Reshaping a nanobody against a MoaD/ThiS family protein

A single helical tyrosine marks the binding site on this target, a MoaD/ThiS family protein from Chloroflexota. The structures and outcomes described here were all computed, not measured.

Target sequence: MRPKVKFILAGLLSKYAQGRREVEIEGGLTVERALEVLGIPSPMVGIVLVNGVQVTKDYFLQGDEVVKLVPLIGGG

Starting nanobody: QVQLQESGGGLVQPGGSLRLSCAASGSISSINNMGWYRQTPGNQRELVATIYADGGRYYADSLKGRFTISRENAENTVYLQMNSLKPEDTAIYYCKYSEIDSSGILNPYWGQGTQVTVSS

Co-folded model of the target and the binder:
């Protein structure tokens, strides 16, 4: 059994998960690959926080992390 | 378990059109999204188009409006209409289906892939 990664979907990103604020997937993948699994378009994600620390989308998720995805908001 | 059956790939000349289809069958609980990805040798899969449970659609910017994703009213079949095809569209196209179970775990399912080749 592979440990799961919990994703917290801030703002409008929850629409990609049927309105859920939290969703889990299996670990063992990069953040970018996880976005593919989640069905969240990578360009819609502006900030990635792994256990409260900002990382790039190349960060490798082992499992048991809490990942917060913050949407990219245009016009800033 | 969910099973995906892709069809519609093939060889086509530049400027031509193809329509891919993907039918999902099996024990389907709650469809989160269905979509298409493509992959060329030596490269990572890239998103082509996704249709979500609320009917919203997303297309990769590189498509420039040439592809249209649609879903049959039964919501178990998704289509990708590909128009104005270019040699750079040559790839294996994969159908993806995902569902979120009652525990909030998202489970992805991938098709076997269908080859699209755009060549004169």

Numbering runs sequentially along each chain rather than following an antibody scheme. The starting nanobody met the target's Tyr16 and Gly39 through CDR2, its Glu36 through the framework, and a strand around its Glu24 through CDR3. Every replacement was made in the nanobody, on the running best.

Step 1. With asparagine 107 to serine, the nanobody was predicted to grip the target better. Neither side chain at this CDR3 position made a lasting contact with the target, so the interface offered no explanation. The serine was carried forward.

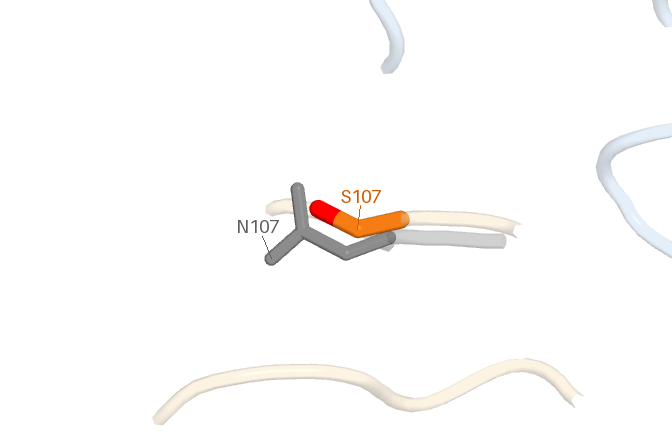
Asparagine 107 to serine, with no target residue near enough to draw; in close-ups, old side chains are gray, new ones orange and target residues blue. Each close-up shows one of several predicted models, with close polar atoms joined by dashes; the text follows the consensus of the predictions, so the two can differ.

Step 2. Serine 102 to asparagine seemed neutral for predicted binding. Both small polar residues only grazed the target's Arg20 from CDR3, leaving little to gain or lose. The running best was unchanged.

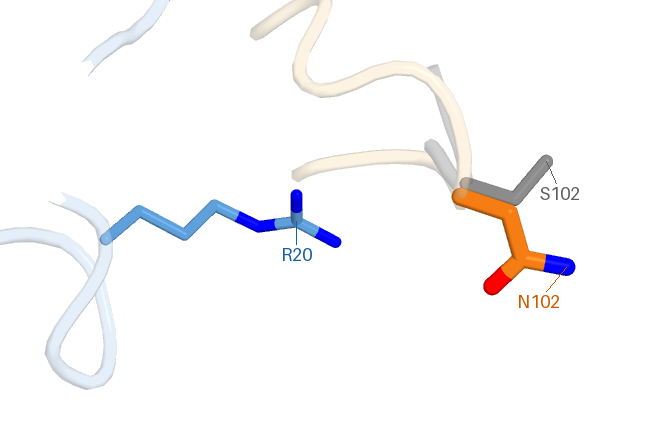
Serine 102 to asparagine, beside target Arg20.

Step 3. For lysine 96 to tryptophan, the result was a steep fall in predicted binding. The CDR3 lysine had lain against the target's Val37 and hydrogen-bonded to the backbone of Glu36 and Val37. Tryptophan instead rested on Gly39, and a new bond from nanobody Asn33 to the target's Tyr16 backbone did not compensate. Carbonyls at the end of a helix welcome a positive donor, which probably explains why lysine suited this spot. It was retained.

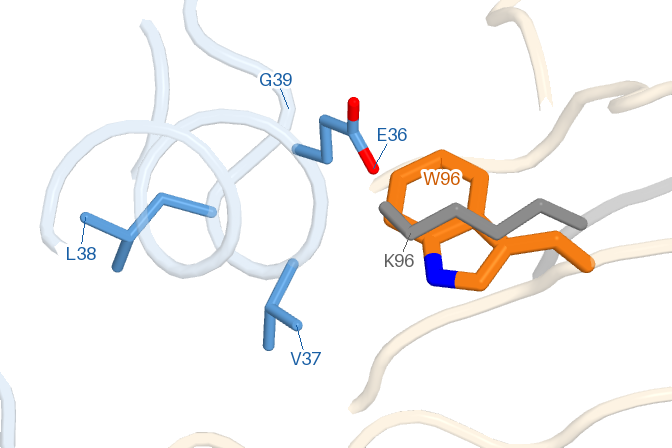
Lysine 96 to tryptophan, with target Glu36, Val37, Leu38 and Gly39.

Step 4. In terms of modelled binding, proline 108 to isoleucine made the nanobody far inferior to the running best. Proline had sat against the target's Val37, whereas the variant could not be placed reliably. The branched side chain may have crowded this end of CDR3, and it was discarded.

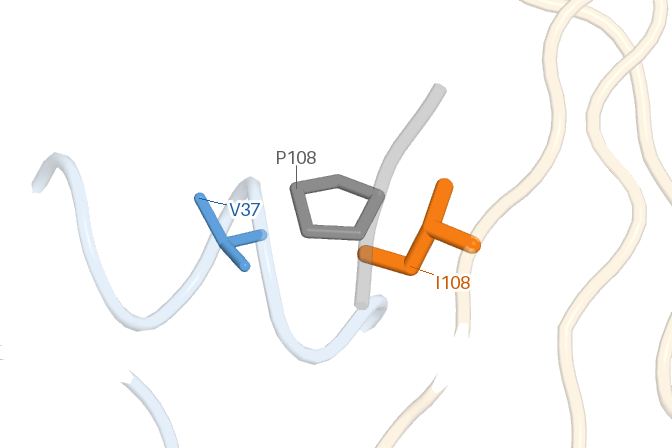
Proline 108 to isoleucine, beside target Val37.

Step 5. With alanine 53 to serine, glutamate 99 to asparagine and glycine 104 to asparagine, the predicted grip improved. In CDR3, Asn104 preserved glycine's backbone pairing with the target's Glu24, while adding a hydrogen bond to Arg20 and packing against Glu22. Asn99 bonded to the target's Gln18, which glutamate had not engaged, although CDR2's Ser53 touched Gln18 less than alanine had. The bond to the target's Tyr16 backbone also passed from nanobody Asn32 to Asn33. The added polar contacts plausibly helped, but this step could not divide the credit. All three replacements were kept.

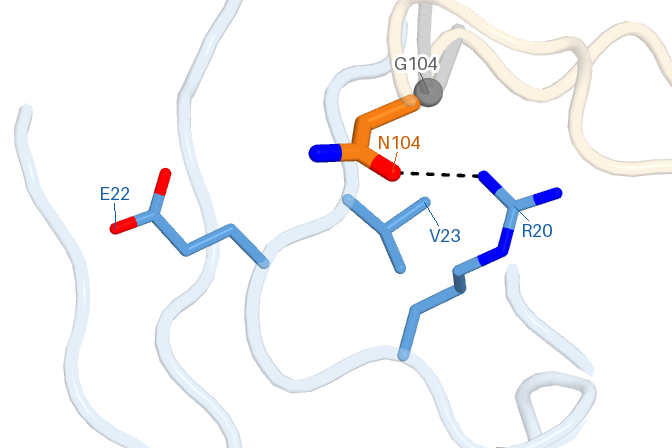
Glycine 104 to asparagine, with target Arg20, Glu22 and Val23.

Step 6. Asparagine 33 to phenylalanine, asparagine 104 to tryptophan and isoleucine 105 to arginine together appeared to hurt predicted binding badly. No dependable complex emerged. The asparagines had bonded to the target's Tyr16 backbone and Arg20, and the isoleucine had lain against its Lys4. Bulky rings and a positive charge near that lysine were all possible culprits. None was kept.

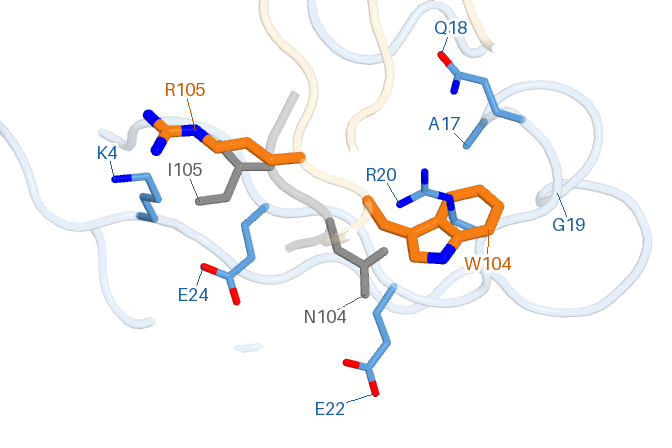
Asparagine 104 to tryptophan and isoleucine 105 to arginine, overlaid on the earlier pose near target Lys4, Arg20, Glu22 and Glu24.

Step 7. For serine 98 to aspartate with serine 102 to threonine, computed binding deteriorated sharply. These CDR3 serines had merely brushed the target's Gln18 and Arg20, respectively, so lost contacts hardly explained why the variant's placement became uncertain. Aspartate may have brought negative charge too near the target's backbone carbonyls. Both serines stayed.

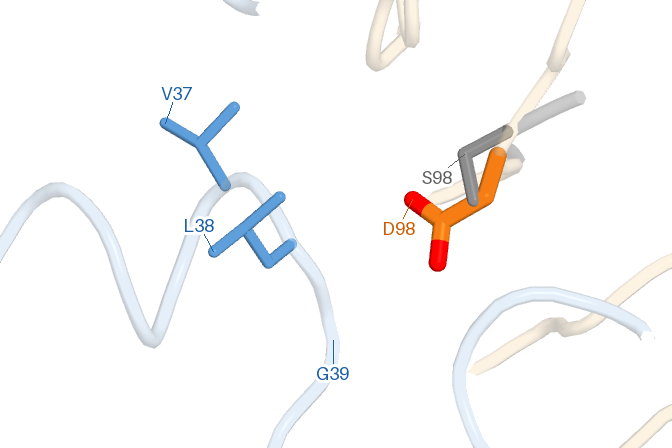
Serine 98 to aspartate, with target Val37, Leu38 and Gly39.

Step 8. Isoleucine 31 to lysine with proline 108 to alanine made the nanobody superior to the running best in predicted binding. The contacts did not show why. CDR1's Lys31 lay more loosely on the target's Gln18, Ala108 only skimmed its Val37, and nanobody Asn99 and Ile100 lost their bonds to Gln18. Alongside step 4, this suggested that position 108 accepted a small residue more readily than a branched one. Both replacements went forward.

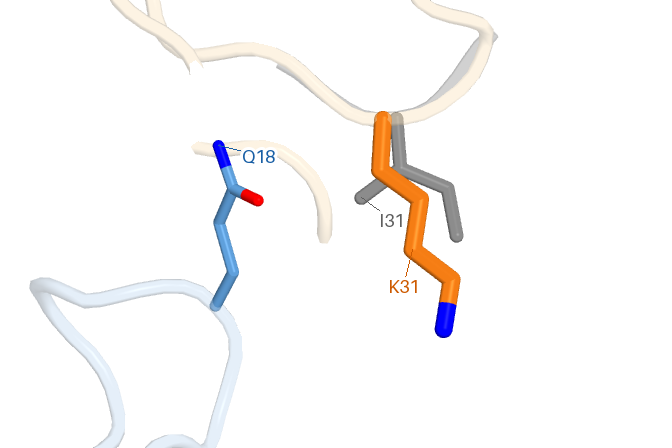
Isoleucine 31 to lysine, beside target Gln18.

Step 9. With asparagine 33 to tyrosine, serine 98 to phenylalanine and isoleucine 100 to arginine, the modelled grip was far worse. The variant found no trustworthy position. Ile100 had nestled among the target's Ala17, Gln18, Arg20 and Val23, a partly nonpolar patch probably ill suited to another arginine. The rings replacing Asn33, which bonded to the target's Tyr16 backbone, and small Ser98 could also have interfered. The set was dropped.

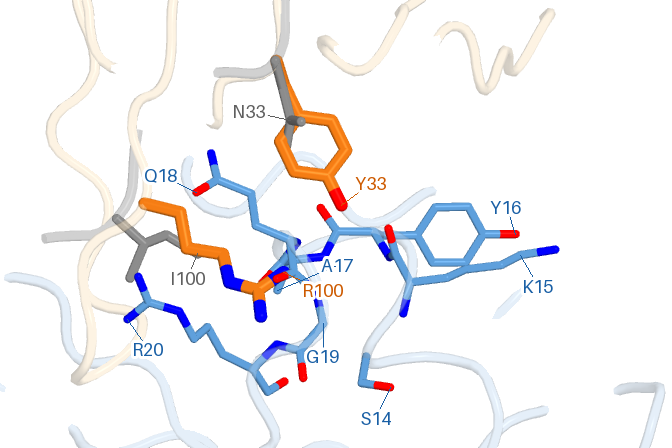
Isoleucine 100 to arginine and asparagine 33 to tyrosine, overlaid on the earlier pose along target Ser14 to Arg20.

Step 10. Isoleucine 100 to leucine seemed to hurt predicted binding. Leucine covered the same target patch but lost the backbone hydrogen bond to Arg20, while nanobody Asn104 gained one to the target's Glu22 backbone. Isoleucine branches closer to the main chain and may have held the loop in a better shape. It remained.

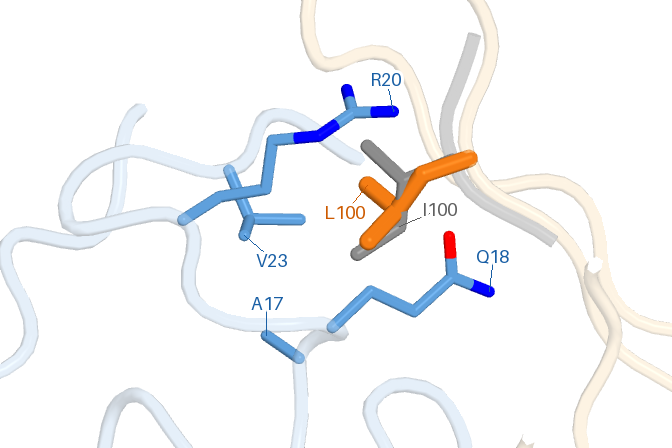
Isoleucine 100 to leucine, with target Ala17, Gln18, Arg20 and Val23.

Step 11. For tyrosine 52 to phenylalanine with tyrosine 58 to arginine, the computed outcome was a large loss of binding. Phe52 still leaned on the target's Tyr16 but lacked the hydroxyl to bond with the Gly39 backbone. Arg58 gave up tyrosine's packing on the target's Pro41 and Met44 and settled against Tyr16 and the like-charged Lys15. Either CDR2 change could have been costly, and neither was kept.

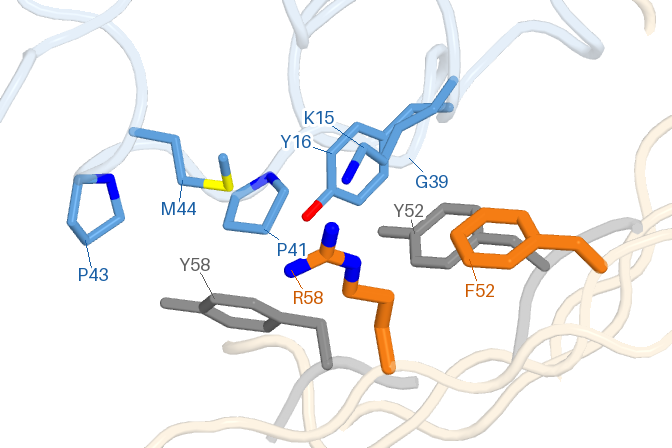
Tyrosine 52 to phenylalanine and tyrosine 58 to arginine, with target Lys15, Tyr16, Gly39, Pro41 and Met44.

Step 12. In predicted binding, asparagine 33 to glutamine, tyrosine 52 to glutamine and aspartate 54 to leucine left the nanobody on par with the running best. Gln52 stayed against the target's Tyr16 but lost the bond to Gly39. The longer Gln33 reached the backbones of both from CDR1, perhaps making up the loss. Position 54 remained out of steady contact, and framework Tyr37 lost its bond to the target's Glu36 backbone. The running best stood.

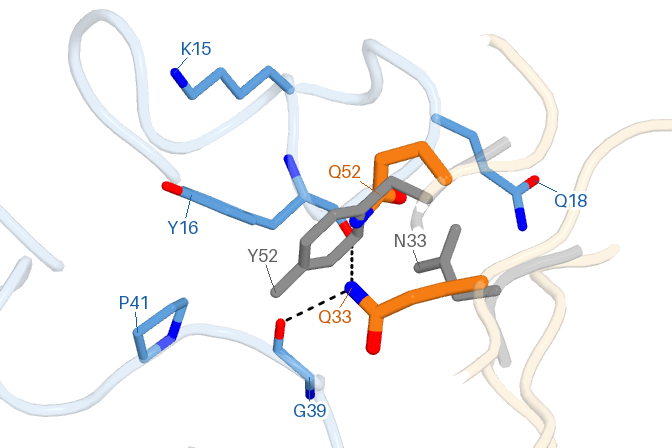
Asparagine 33 and tyrosine 52 each to glutamine, with target Tyr16, Gly39 and Pro41.

Step 13. With tyrosine 52 to histidine, the nanobody was expected to grip far worse. The shorter ring abandoned the target's Tyr16 and Gly39 for Gln18, and nanobody Asn33 lost its bond to the Tyr16 backbone. Unlike in step 12, no neighbor took over the Gly39 bond, which may explain part of the difference. Tyrosine was retained.

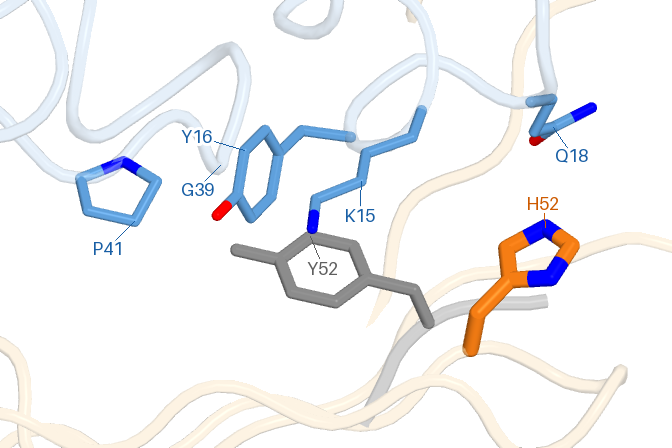
Tyrosine 52 to histidine, with target Tyr16, Gln18, Gly39 and Pro41.

Step 14. Serine 53 to alanine, aspartate 101 to phenylalanine and asparagine 104 to histidine looked very harmful to predicted binding. The complex could not be modelled with confidence. Ser53 had scarcely met the target, but Asp101's backbone and Asn104 had both bonded to its Arg20. Two rings may have disturbed this CDR3 turn, though no replacement was isolated. All were set aside.

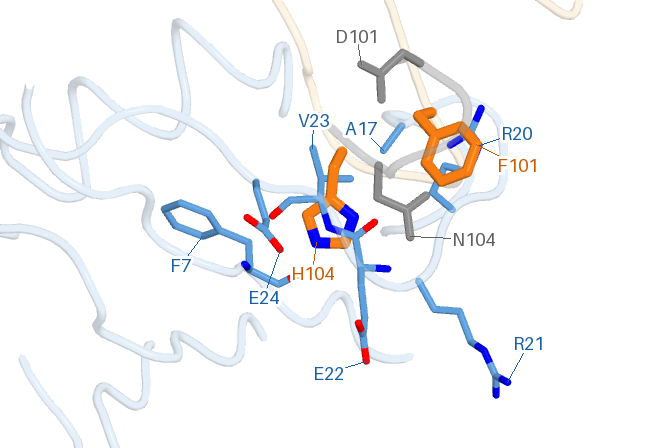
Asparagine 104 to histidine and aspartate 101 to phenylalanine, overlaid on the earlier pose near target Arg20, Glu22 and Glu24.

Step 15. For asparagine 104 to glycine, modelled binding deteriorated. Backbone pairing with the target's Glu24 survived, but the contacts with Arg20 and Glu22 vanished, as did nanobody Ile100's backbone bond to Arg20. This reversal isolated one replacement from step 5 and indicated that the asparagine side chain itself contributed. It stayed.

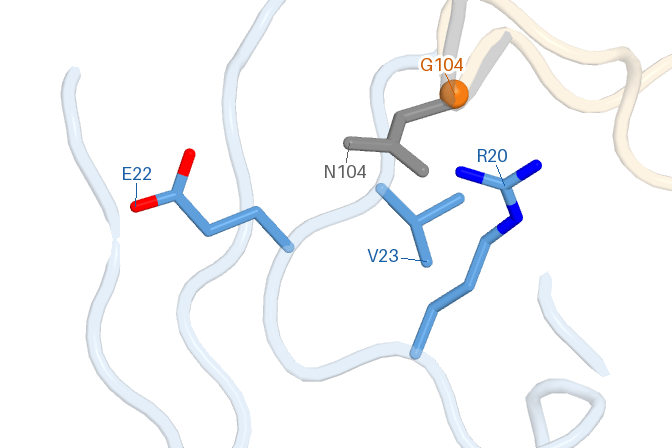
Asparagine 104 to glycine, with target Arg20, Glu22 and Val23.

Step 16. In terms of predicted binding, tyrosine 52 to arginine, serine 98 to alanine and aspartate 101 to glutamate made the nanobody far inferior. No reliable arrangement was found. Losing tyrosine's hold on the target's Tyr16 and Gly39 was a plausible cause, although the two milder CDR3 changes, beside its Gln18 and Arg20, could not be cleared. None was adopted.

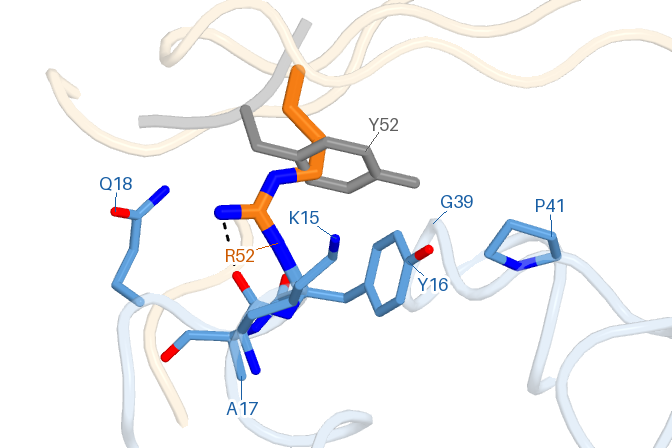
Tyrosine 52 to arginine, with target Lys15, Tyr16, Gly39 and Pro41.

The best design overall came from step 8 and carried Lys31, Ser53, Asn99, Asn104, Ser107 and Ala108. Its interface was modelled confidently, and its predicted binding far exceeded that of the start.

Final nanobody: QVQLQESGGGLVQPGGSLRLSCAASGSISSKNNMGWYRQTPGNQRELVATIYSDGGRYYADSLKGRFTISRENAENTVYLQMNSLKPEDTAIYYCKYSNIDSSNILSAYWGQGTQVTVSS

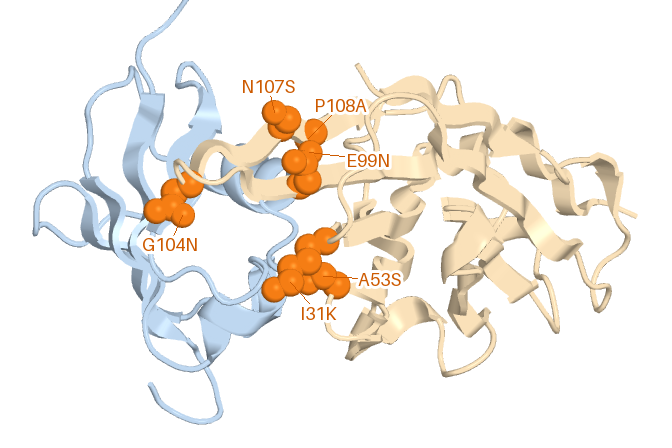
The final complex, with the target pale blue, the nanobody pale orange and the replaced side chains as orange spheres.

Against this target, the predictions favored a nanobody that satisfied exposed backbone groups with well-fitted side chains. Lys96 supplied a positive donor to the target's Glu36 and Val37. Tyr52 combined packing on the target's Tyr16 with a bond to Gly39, and Asn33 bonded to the Tyr16 backbone, although glutamines at both nanobody positions did comparably in one combination. In CDR3, isoleucine was preferred at 100 and asparagine at 104, both beside the target's Arg20.

Other contacts persisted without being tested singly. Nanobody Leu106 filled the nonpolar patch of target Val23, Ile25, Val37 and Leu38, and Ile105 lay on Lys4. Nanobody Leu47 and Tyr58 covered the target's Pro41, while Tyr37, Arg45 and Trp110 surrounded its Glu36.

The predictions disfavored tryptophan at nanobody position 96, histidine at 52 and isoleucine at 108. On the weaker evidence of combined replacements, they also argued against rings at 33, 101 and 104, changes to Ser98, and arginines near the target's Lys4, Lys15 or Arg20.